Swapping Residues on a Minibinder for an ABM Domain

The target is an ABM domain-containing protein from bacteria, and its sequence is MAVTLRYVFSIPTAKEGEFTKWLHEEKASLNEQPGLIGGKVYKSIQADSKFNFINVAIWESEEQYRQAYEKHVPRAKARLVELGAEITRGSYQVALEY
The binder is an 84-residue minibinder, and the first template is GVDIHKVVFTEKEKEQLRQAVIAAYRGMEAKGIDLDSPKAMYDAVAAEVAKSNPKLADLLKDAAKIHSPLEILEHIWSSLGLHN
Everything that follows, structures and outcomes alike, is computed, and none of it has been tested at the bench.

1. The first variant carries three swaps: R18Q in helix 1, and L35R and S37R in the loop after it. In the template, L35 lies against the target's R75 and shares a backbone-to-backbone hydrogen bond with it. R18 and S37 only graze V81 and P74. By the computation, R18Q with L35R and S37R appears to compromise binding badly, so the template stays. Yet Q18 now sits against V81, and R35 keeps both of L35's contacts. One possible reason is charge: two new arginines arrive near an arginine of the target.

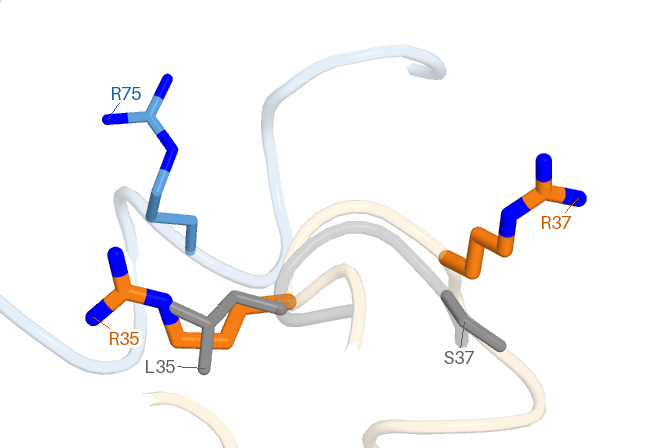
L35R and S37R near the target's R75, with the old side chains in gray, the new ones in orange and the target in blue. Only one of the repeated predictions is pictured each time, with dashes for its possible hydrogen bonds; some don't hold up in repeat predictions, and the text doesn't count them.

2. Next come Y25N in helix 1, D36E in the loop and L82D near the C-terminus. Y25 covers the target's A78 and E82. D36 pairs its charge with R75 and hydrogen-bonds to H72. L82 nestles among K77, L80, A85, E86 and I87, and its backbone hydrogen-bonds to K77. When these three are introduced, the predicted complex is weaker, and the template is kept. N25 loses E82, and E36 still pairs with R75. D82 gains salt bridges to K77 and R89 but gives up L80, A85 and E86. Perhaps a charged side chain is a poor trade for a greasy one here.

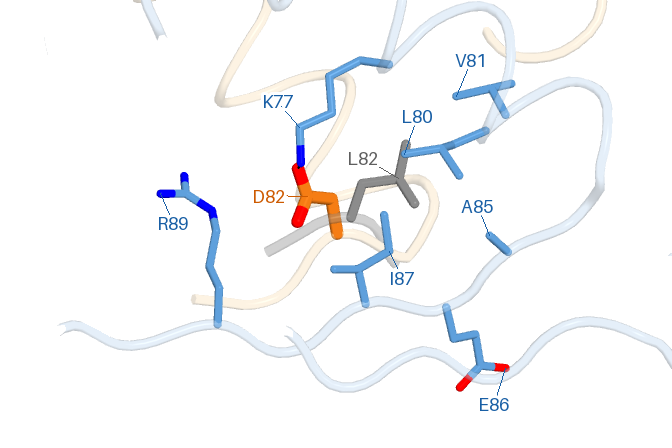
L82D among the target's K77, L80, V81, A85, E86, I87 and R89.

3. This variant combines Y25F, E74Q, L80H and H83N. In the template, Y25 rests on A78 and E82, E74 in helix 4 hydrogen-bonds to Y69, and L80 touches V81. H83 shares backbone hydrogen bonds with I87. It is this foursome whose predicted consequences are reported here: binding worsens, and the template doesn't change. F25 shifts to A78 and R79, Q74 loses its hold on the target, and H80 has only a faint contact with A85. N83 keeps the backbone bonding. The lost hydrogen bond to Y69 may be part of the cost, though four swaps came together.

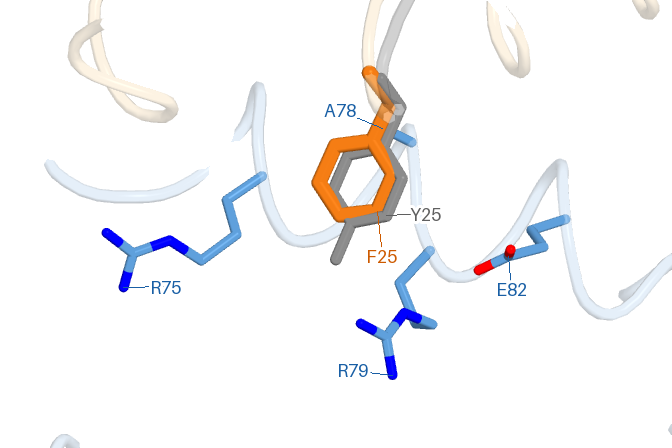
Y25F beside the target's R75, A78, R79 and E82.

4. Now D36E, M41F, L70I and L82M. D36 holds R75 and H72 as before, M41 in helix 2 leans on P74, and L70 in helix 4 just brushes V73. L82 fills its usual pocket. With all four in place, the binder appears, in the model, to underperform the running best by a wide margin, so the template stands. The new contacts look respectable: E36 still pairs with R75, F41 reaches P74 and A78, and M82 keeps most of L82's neighbors. L35 does lose its backbone hydrogen bond to R75, but the contacts don't account for so large a drop.

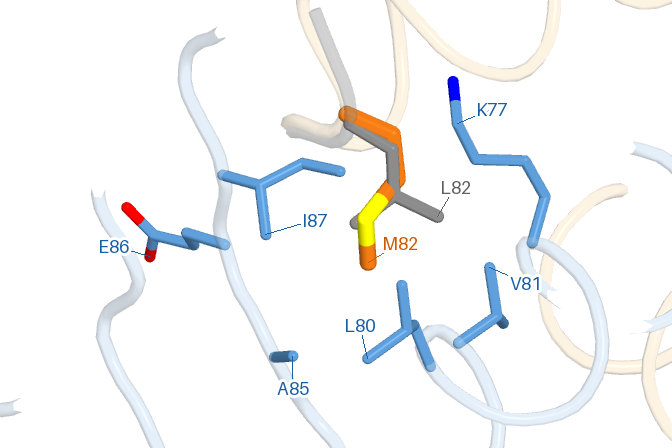
L82M among the target's K77, L80, V81, A85, E86 and I87.

5. Here the swaps are P38G at the start of helix 2, L80E in helix 4 and L82A. P38 sits on the target's P74, L80 on V81, and L82 in its pocket around K77 and I87. Swap in all three and the binder ends up, by prediction, a much weaker binder; the template carries on unchanged. The model can't settle how this variant docks, so there are no new contacts to compare. A plausible contributor is lost greasy surface, since alanine is far smaller than leucine and glutamate is charged.

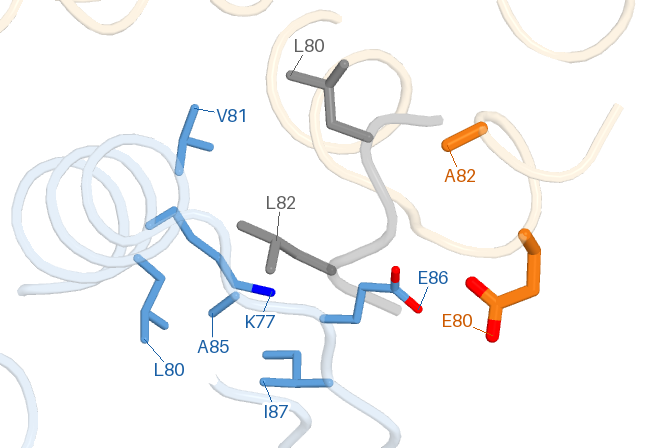
L80E and L82A laid onto the earlier design's pose, near the target's K77, L80, V81, A85, E86 and I87.

6. Four swaps again: L35W and S37I in the loop, and L82S and N84Q at the C-terminal end. L35 contacts R75, S37 scarcely reaches P74, L82 fills its pocket, and N84 hydrogen-bonds to Y69 and K77. It would seem that this set leaves predicted affinity for the target far lower, and the template holds its place. Again the docking is too uncertain to read contacts from. Serine is small and polar, so L82S probably gives up hydrophobic contact, but the other three swaps could matter as much.

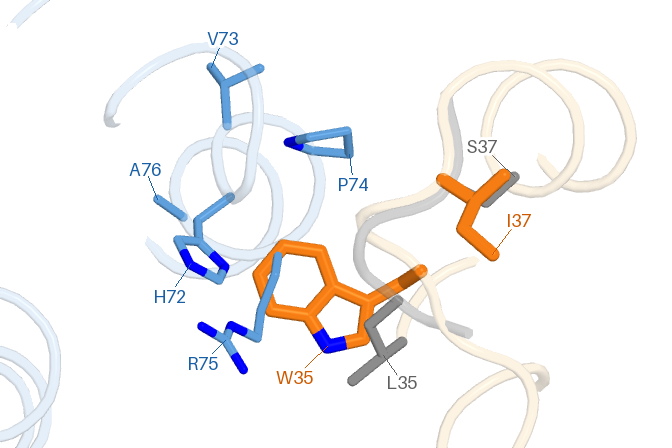
L35W and S37I laid onto the earlier design's pose, near the target's H72, V73, P74, R75 and A76.

7. The next variant has W77F in helix 4, L82Y and H83N. W77 covers the target's V73, P74 and K77, while L82 and H83 make their usual contacts. By the computation, W77F with L82Y and H83N appears to be neutral, and the template is retained. Much has moved, though. F77 now meets K77, A78 and V81. Y82 keeps the backbone bond to K77, and its side chain adds a hydrogen bond to the backbone of A85. Against that, residues 81 and 83 lose their backbone bonds to I87. Perhaps the aromatic contacts offset those losses.

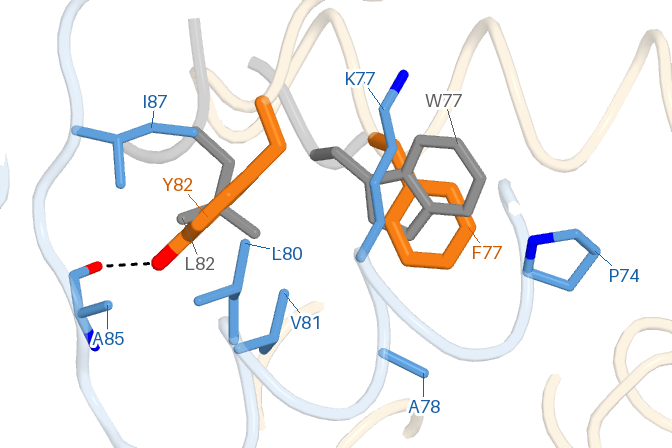
W77F and L82Y near the target's P74, K77, A78, L80, V81, A85 and I87.

8. This one brings R26M in helix 1, L35E in the loop and L82N. R26 forms a salt bridge with the target's E82, L35 contacts R75, and L82 sits in its pocket. When the three are introduced, the predicted complex is far weaker, and the template remains. No dependable pose comes out, so the new contacts are unknown. Methionine can't pair with E82 as arginine does, which may be one loss among several.

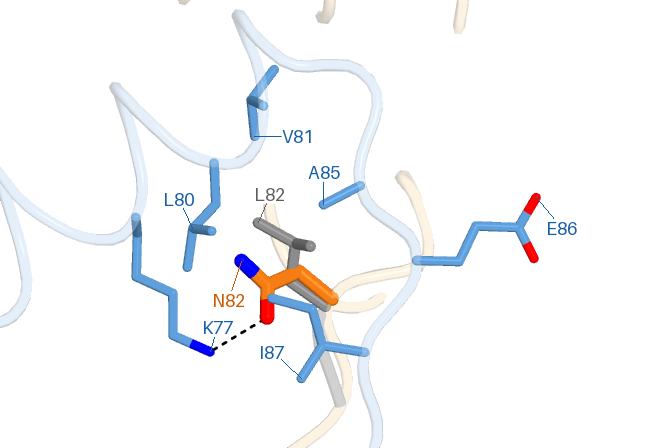
L82N near the target's K77, L80, V81, A85, E86 and I87.

9. Now V21Q in helix 1, D36I in the loop and E74Q in helix 4. V21 touches the target's A78 and V81, D36 has its salt bridge to R75 and hydrogen bond to H72, and E74 bonds to Y69. It is this trio whose predicted consequences come next: binding improves, and the variant becomes the template. Q21 makes only light contact, while Q74 keeps the bond to Y69. I36 settles on P74 and R75, and the binder's D34 picks up a salt bridge to R75. Perhaps the loop gains a greasy contact without giving up its charge pairing, but no single swap has been isolated.

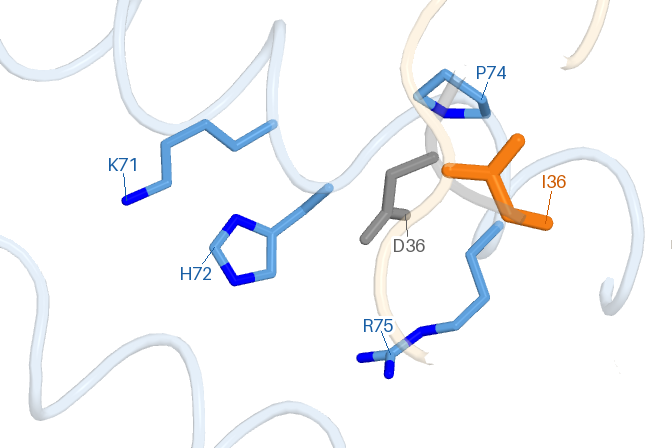
D36I near the target's K71, H72, P74 and R75.

10. On the new template, the swaps are I22K in helix 1, D34L and I36V in the loop, and Q74M in helix 4. I22 covers V81 and E82, D34 pairs with R75, I36 lies on P74 and R75, and Q74 bonds to Y69. With these in place, the binder appears, in the model, to underperform the running best by far, so the template is unchanged. The pose is unresolved. D34L removes the acid that met R75, a likely cost, though not a proven one.

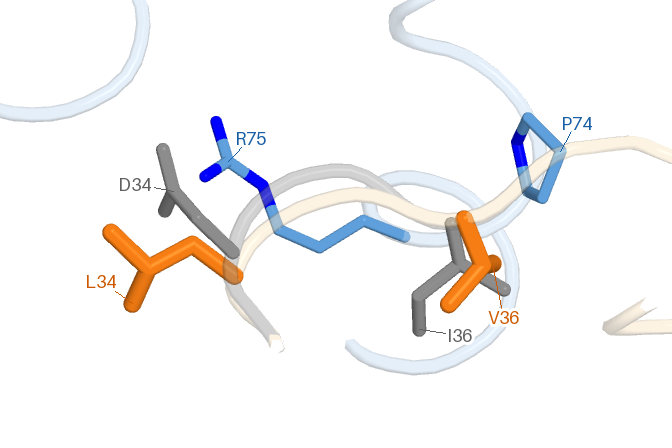
D34L and I36V laid onto the earlier design's pose, near the target's P74 and R75.

11. Next, L35D, I36L and S37L change three neighbors in the loop, alongside L82W. In this template L35 touches H72, I36 covers P74 and R75, S37 hardly makes contact, and L82 fills a pocket that now includes V81. Swap in all four and the binder ends up, by prediction, much weaker; the template stays put. With no trustworthy pose, only a guess is possible: tryptophan is bulkier than leucine, and bulkier than the tyrosine tolerated at 82 earlier, so it may crowd the pocket.

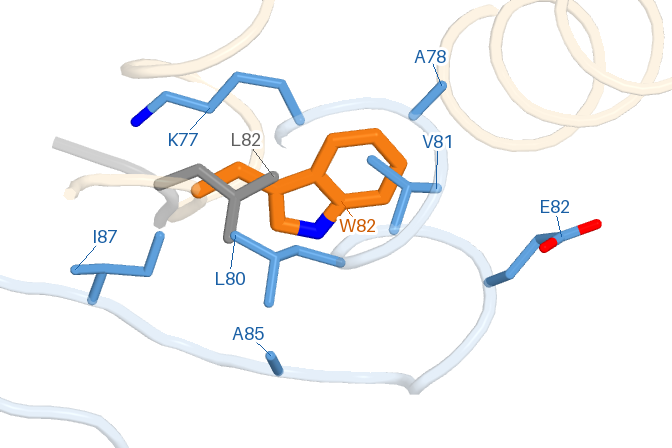
L82W laid onto the earlier design's pose, near the target's K77, A78, L80, V81, E82, A85 and I87.

12. This variant has R18W in helix 1, D34E in the loop and H83E near the end. R18 rests on V81, D34 pairs with R75, and H83 bonds through its backbone to K77 and I87. It would seem that the set leaves predicted affinity far lower, and the template survives. The docking is again unclear. D34E even keeps the negative charge, and H83's listed bonds don't use its side chain, so the contacts give no ready explanation.

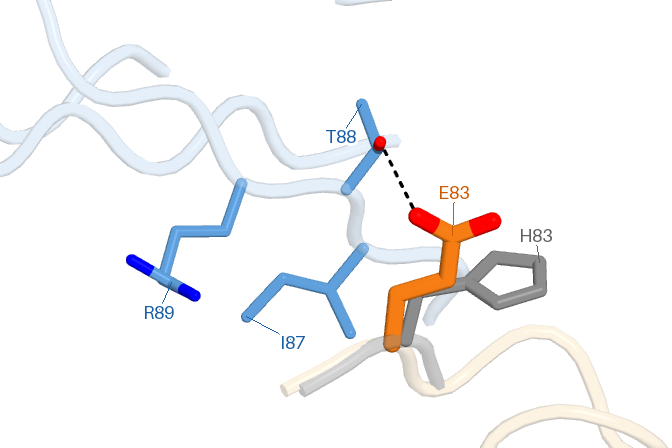
H83E near the target's I87, T88 and R89.

13. Here come L35P and S37N in the loop, with Q74H in helix 4. L35 touches H72, S37 is nearly idle, and Q74 hydrogen-bonds to Y69. By the computation, L35P with S37N and Q74H appears to compromise binding severely, so the template is kept. P35 moves to R75, and H74 touches Y69 without the hydrogen bond. Elsewhere, R18 loses V81, I36 loses P74 and L70 loses E70. Proline is rigid, so it may have reshaped the loop.

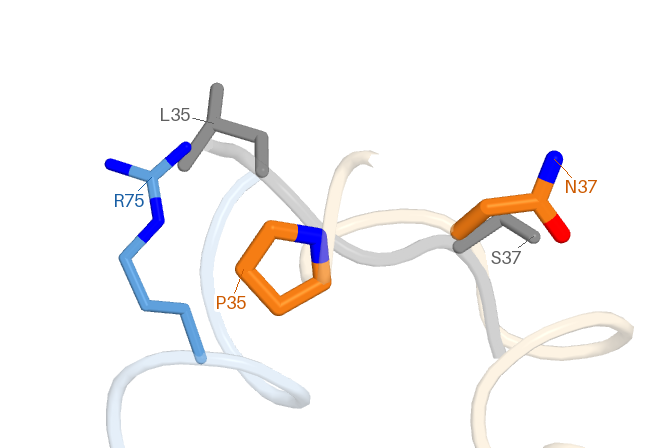
L35P and S37N near the target's R75, with the old binder laid onto the new pose.

14. Now L35F in the loop, with L70E and Q74Y in helix 4. L35 touches H72, the binder's L70 lies on the target's E70, and Q74 bonds to Y69. When these are introduced, the predicted complex is far weaker, and the template doesn't move. F35 turns to K71, Y74 has only slight contact with Y69 and V73, and D34 loses its salt bridge to R75. The binder's new E70 makes no lasting contact, perhaps because it would face a glutamate of the same charge.

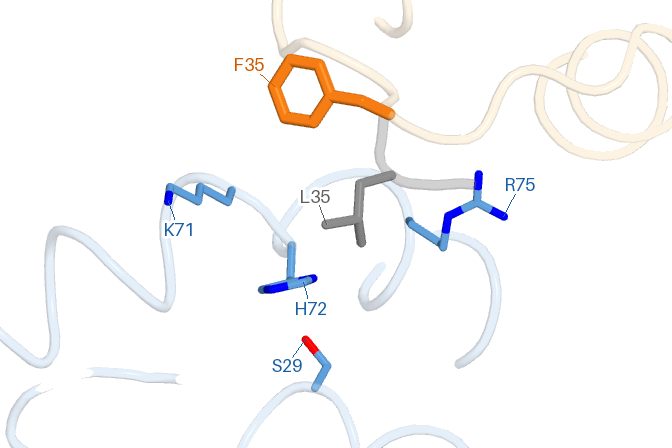
L35F near the target's S29, K71, H72 and R75.

15. This variant carries K14R, R26H and E29K in helix 1, and I72V in helix 4. Only R26 touches the target: it pairs with E82 but also sits close to R79, another positive charge. It is this foursome whose predicted consequences are reported here: binding improves, and the variant becomes the template. H26 hydrogen-bonds to E82 and lies against it, while the other three still touch nothing. Histidine usually carries less positive charge than arginine, so relief from R79 is a fair guess, though the remaining swaps can't be ruled out.

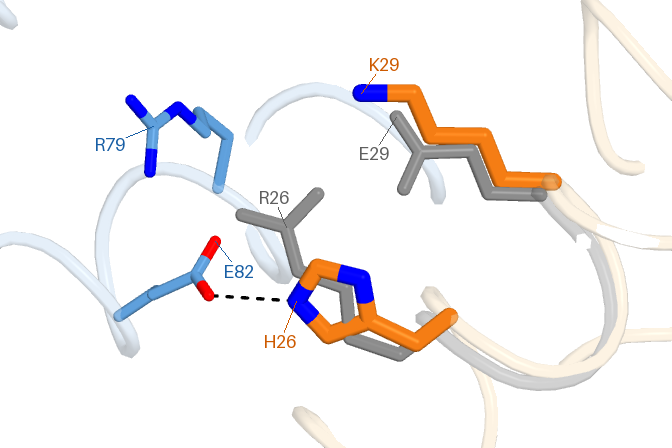
R26H and E29K near the target's R79 and E82.

16. The swaps here are R18L, Q74I, H83L and N84Q. R18 rests on V81, Q74 bonds to Y69, and H83 bonds through its backbone to K77 and I87. N84 bonds to Y69, and its backbone to R89. With these in place, the binder appears, in the model, to underperform the running best by a wide margin, and the template stays. There is no reliable pose to inspect. Isoleucine can't hydrogen-bond to Y69 through its side chain, which may be part of the loss.

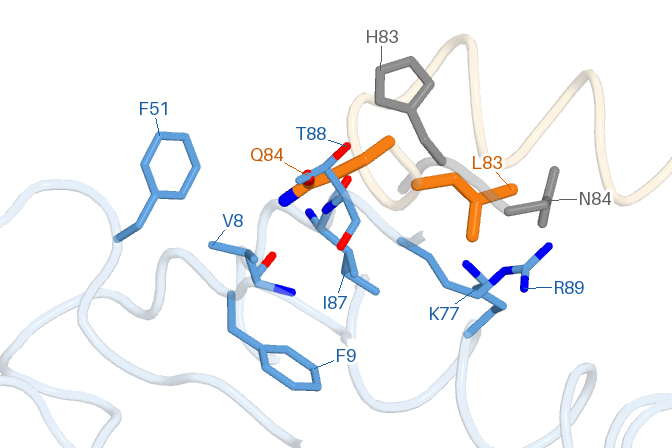
H83L and N84Q laid onto the earlier design's pose, near the target's V8, F9, F51, K77, I87, T88 and R89.

The overall best is therefore the variant from paragraph 15, predicted to bind far better than the starting design. It carries K14R, V21Q, R26H, E29K, D36I, I72V and E74Q: GVDIHKVVFTEKEREQLRQAQIAAYHGMKAKGIDLISPKAMYDAVAAEVAKSNPKLADLLKDAAKIHSPLEVLQHIWSSLGLHN

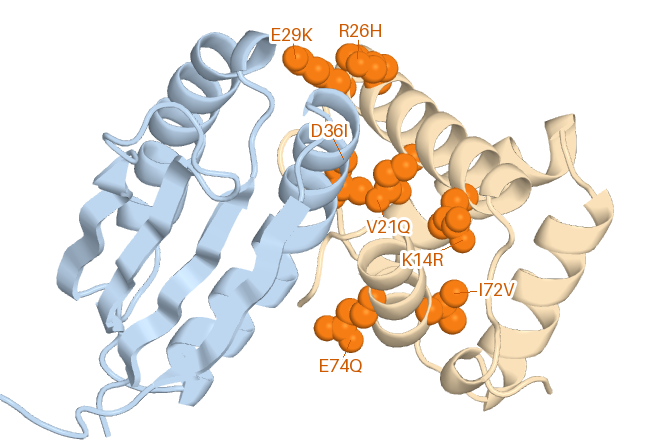
The whole final complex, with the target in pale blue, the binder in pale orange, and the side chains that differ from the start as orange spheres.

So what does this target want from a binder? Position 82 carries much of the predicted interface, and the predictions favor a good-sized hydrophobic side chain there. Leucine serves, and tyrosine held level alongside two other swaps. Small, polar or acidic replacements all came in losing sets, as did methionine and tryptophan, so greasiness alone isn't enough.

In the loop, the predictions favor an acid at 34 to meet the target's R75, with isoleucine at 36 over P74 and R75. Leucine is the safe choice at 35, since every replacement there came in a variant that fell far behind. At 74, a side chain that keeps the hydrogen bond to Y69 looks best; glutamine does so in the final design, though it lost that bond in one earlier variant. An aromatic at 77 suits the surface around K77.

On helix 1, the predictions favor a hydrophobic residue at 22, tyrosine at 25 and a polar partner for E82 at 26, where histidine now sits. What to avoid, on this evidence, is trimming the pocket residue, adding positive charge beside R75, or placing an acid opposite the target's E70. Most of these swaps traveled in company, so each lesson is a lead to test one change at a time.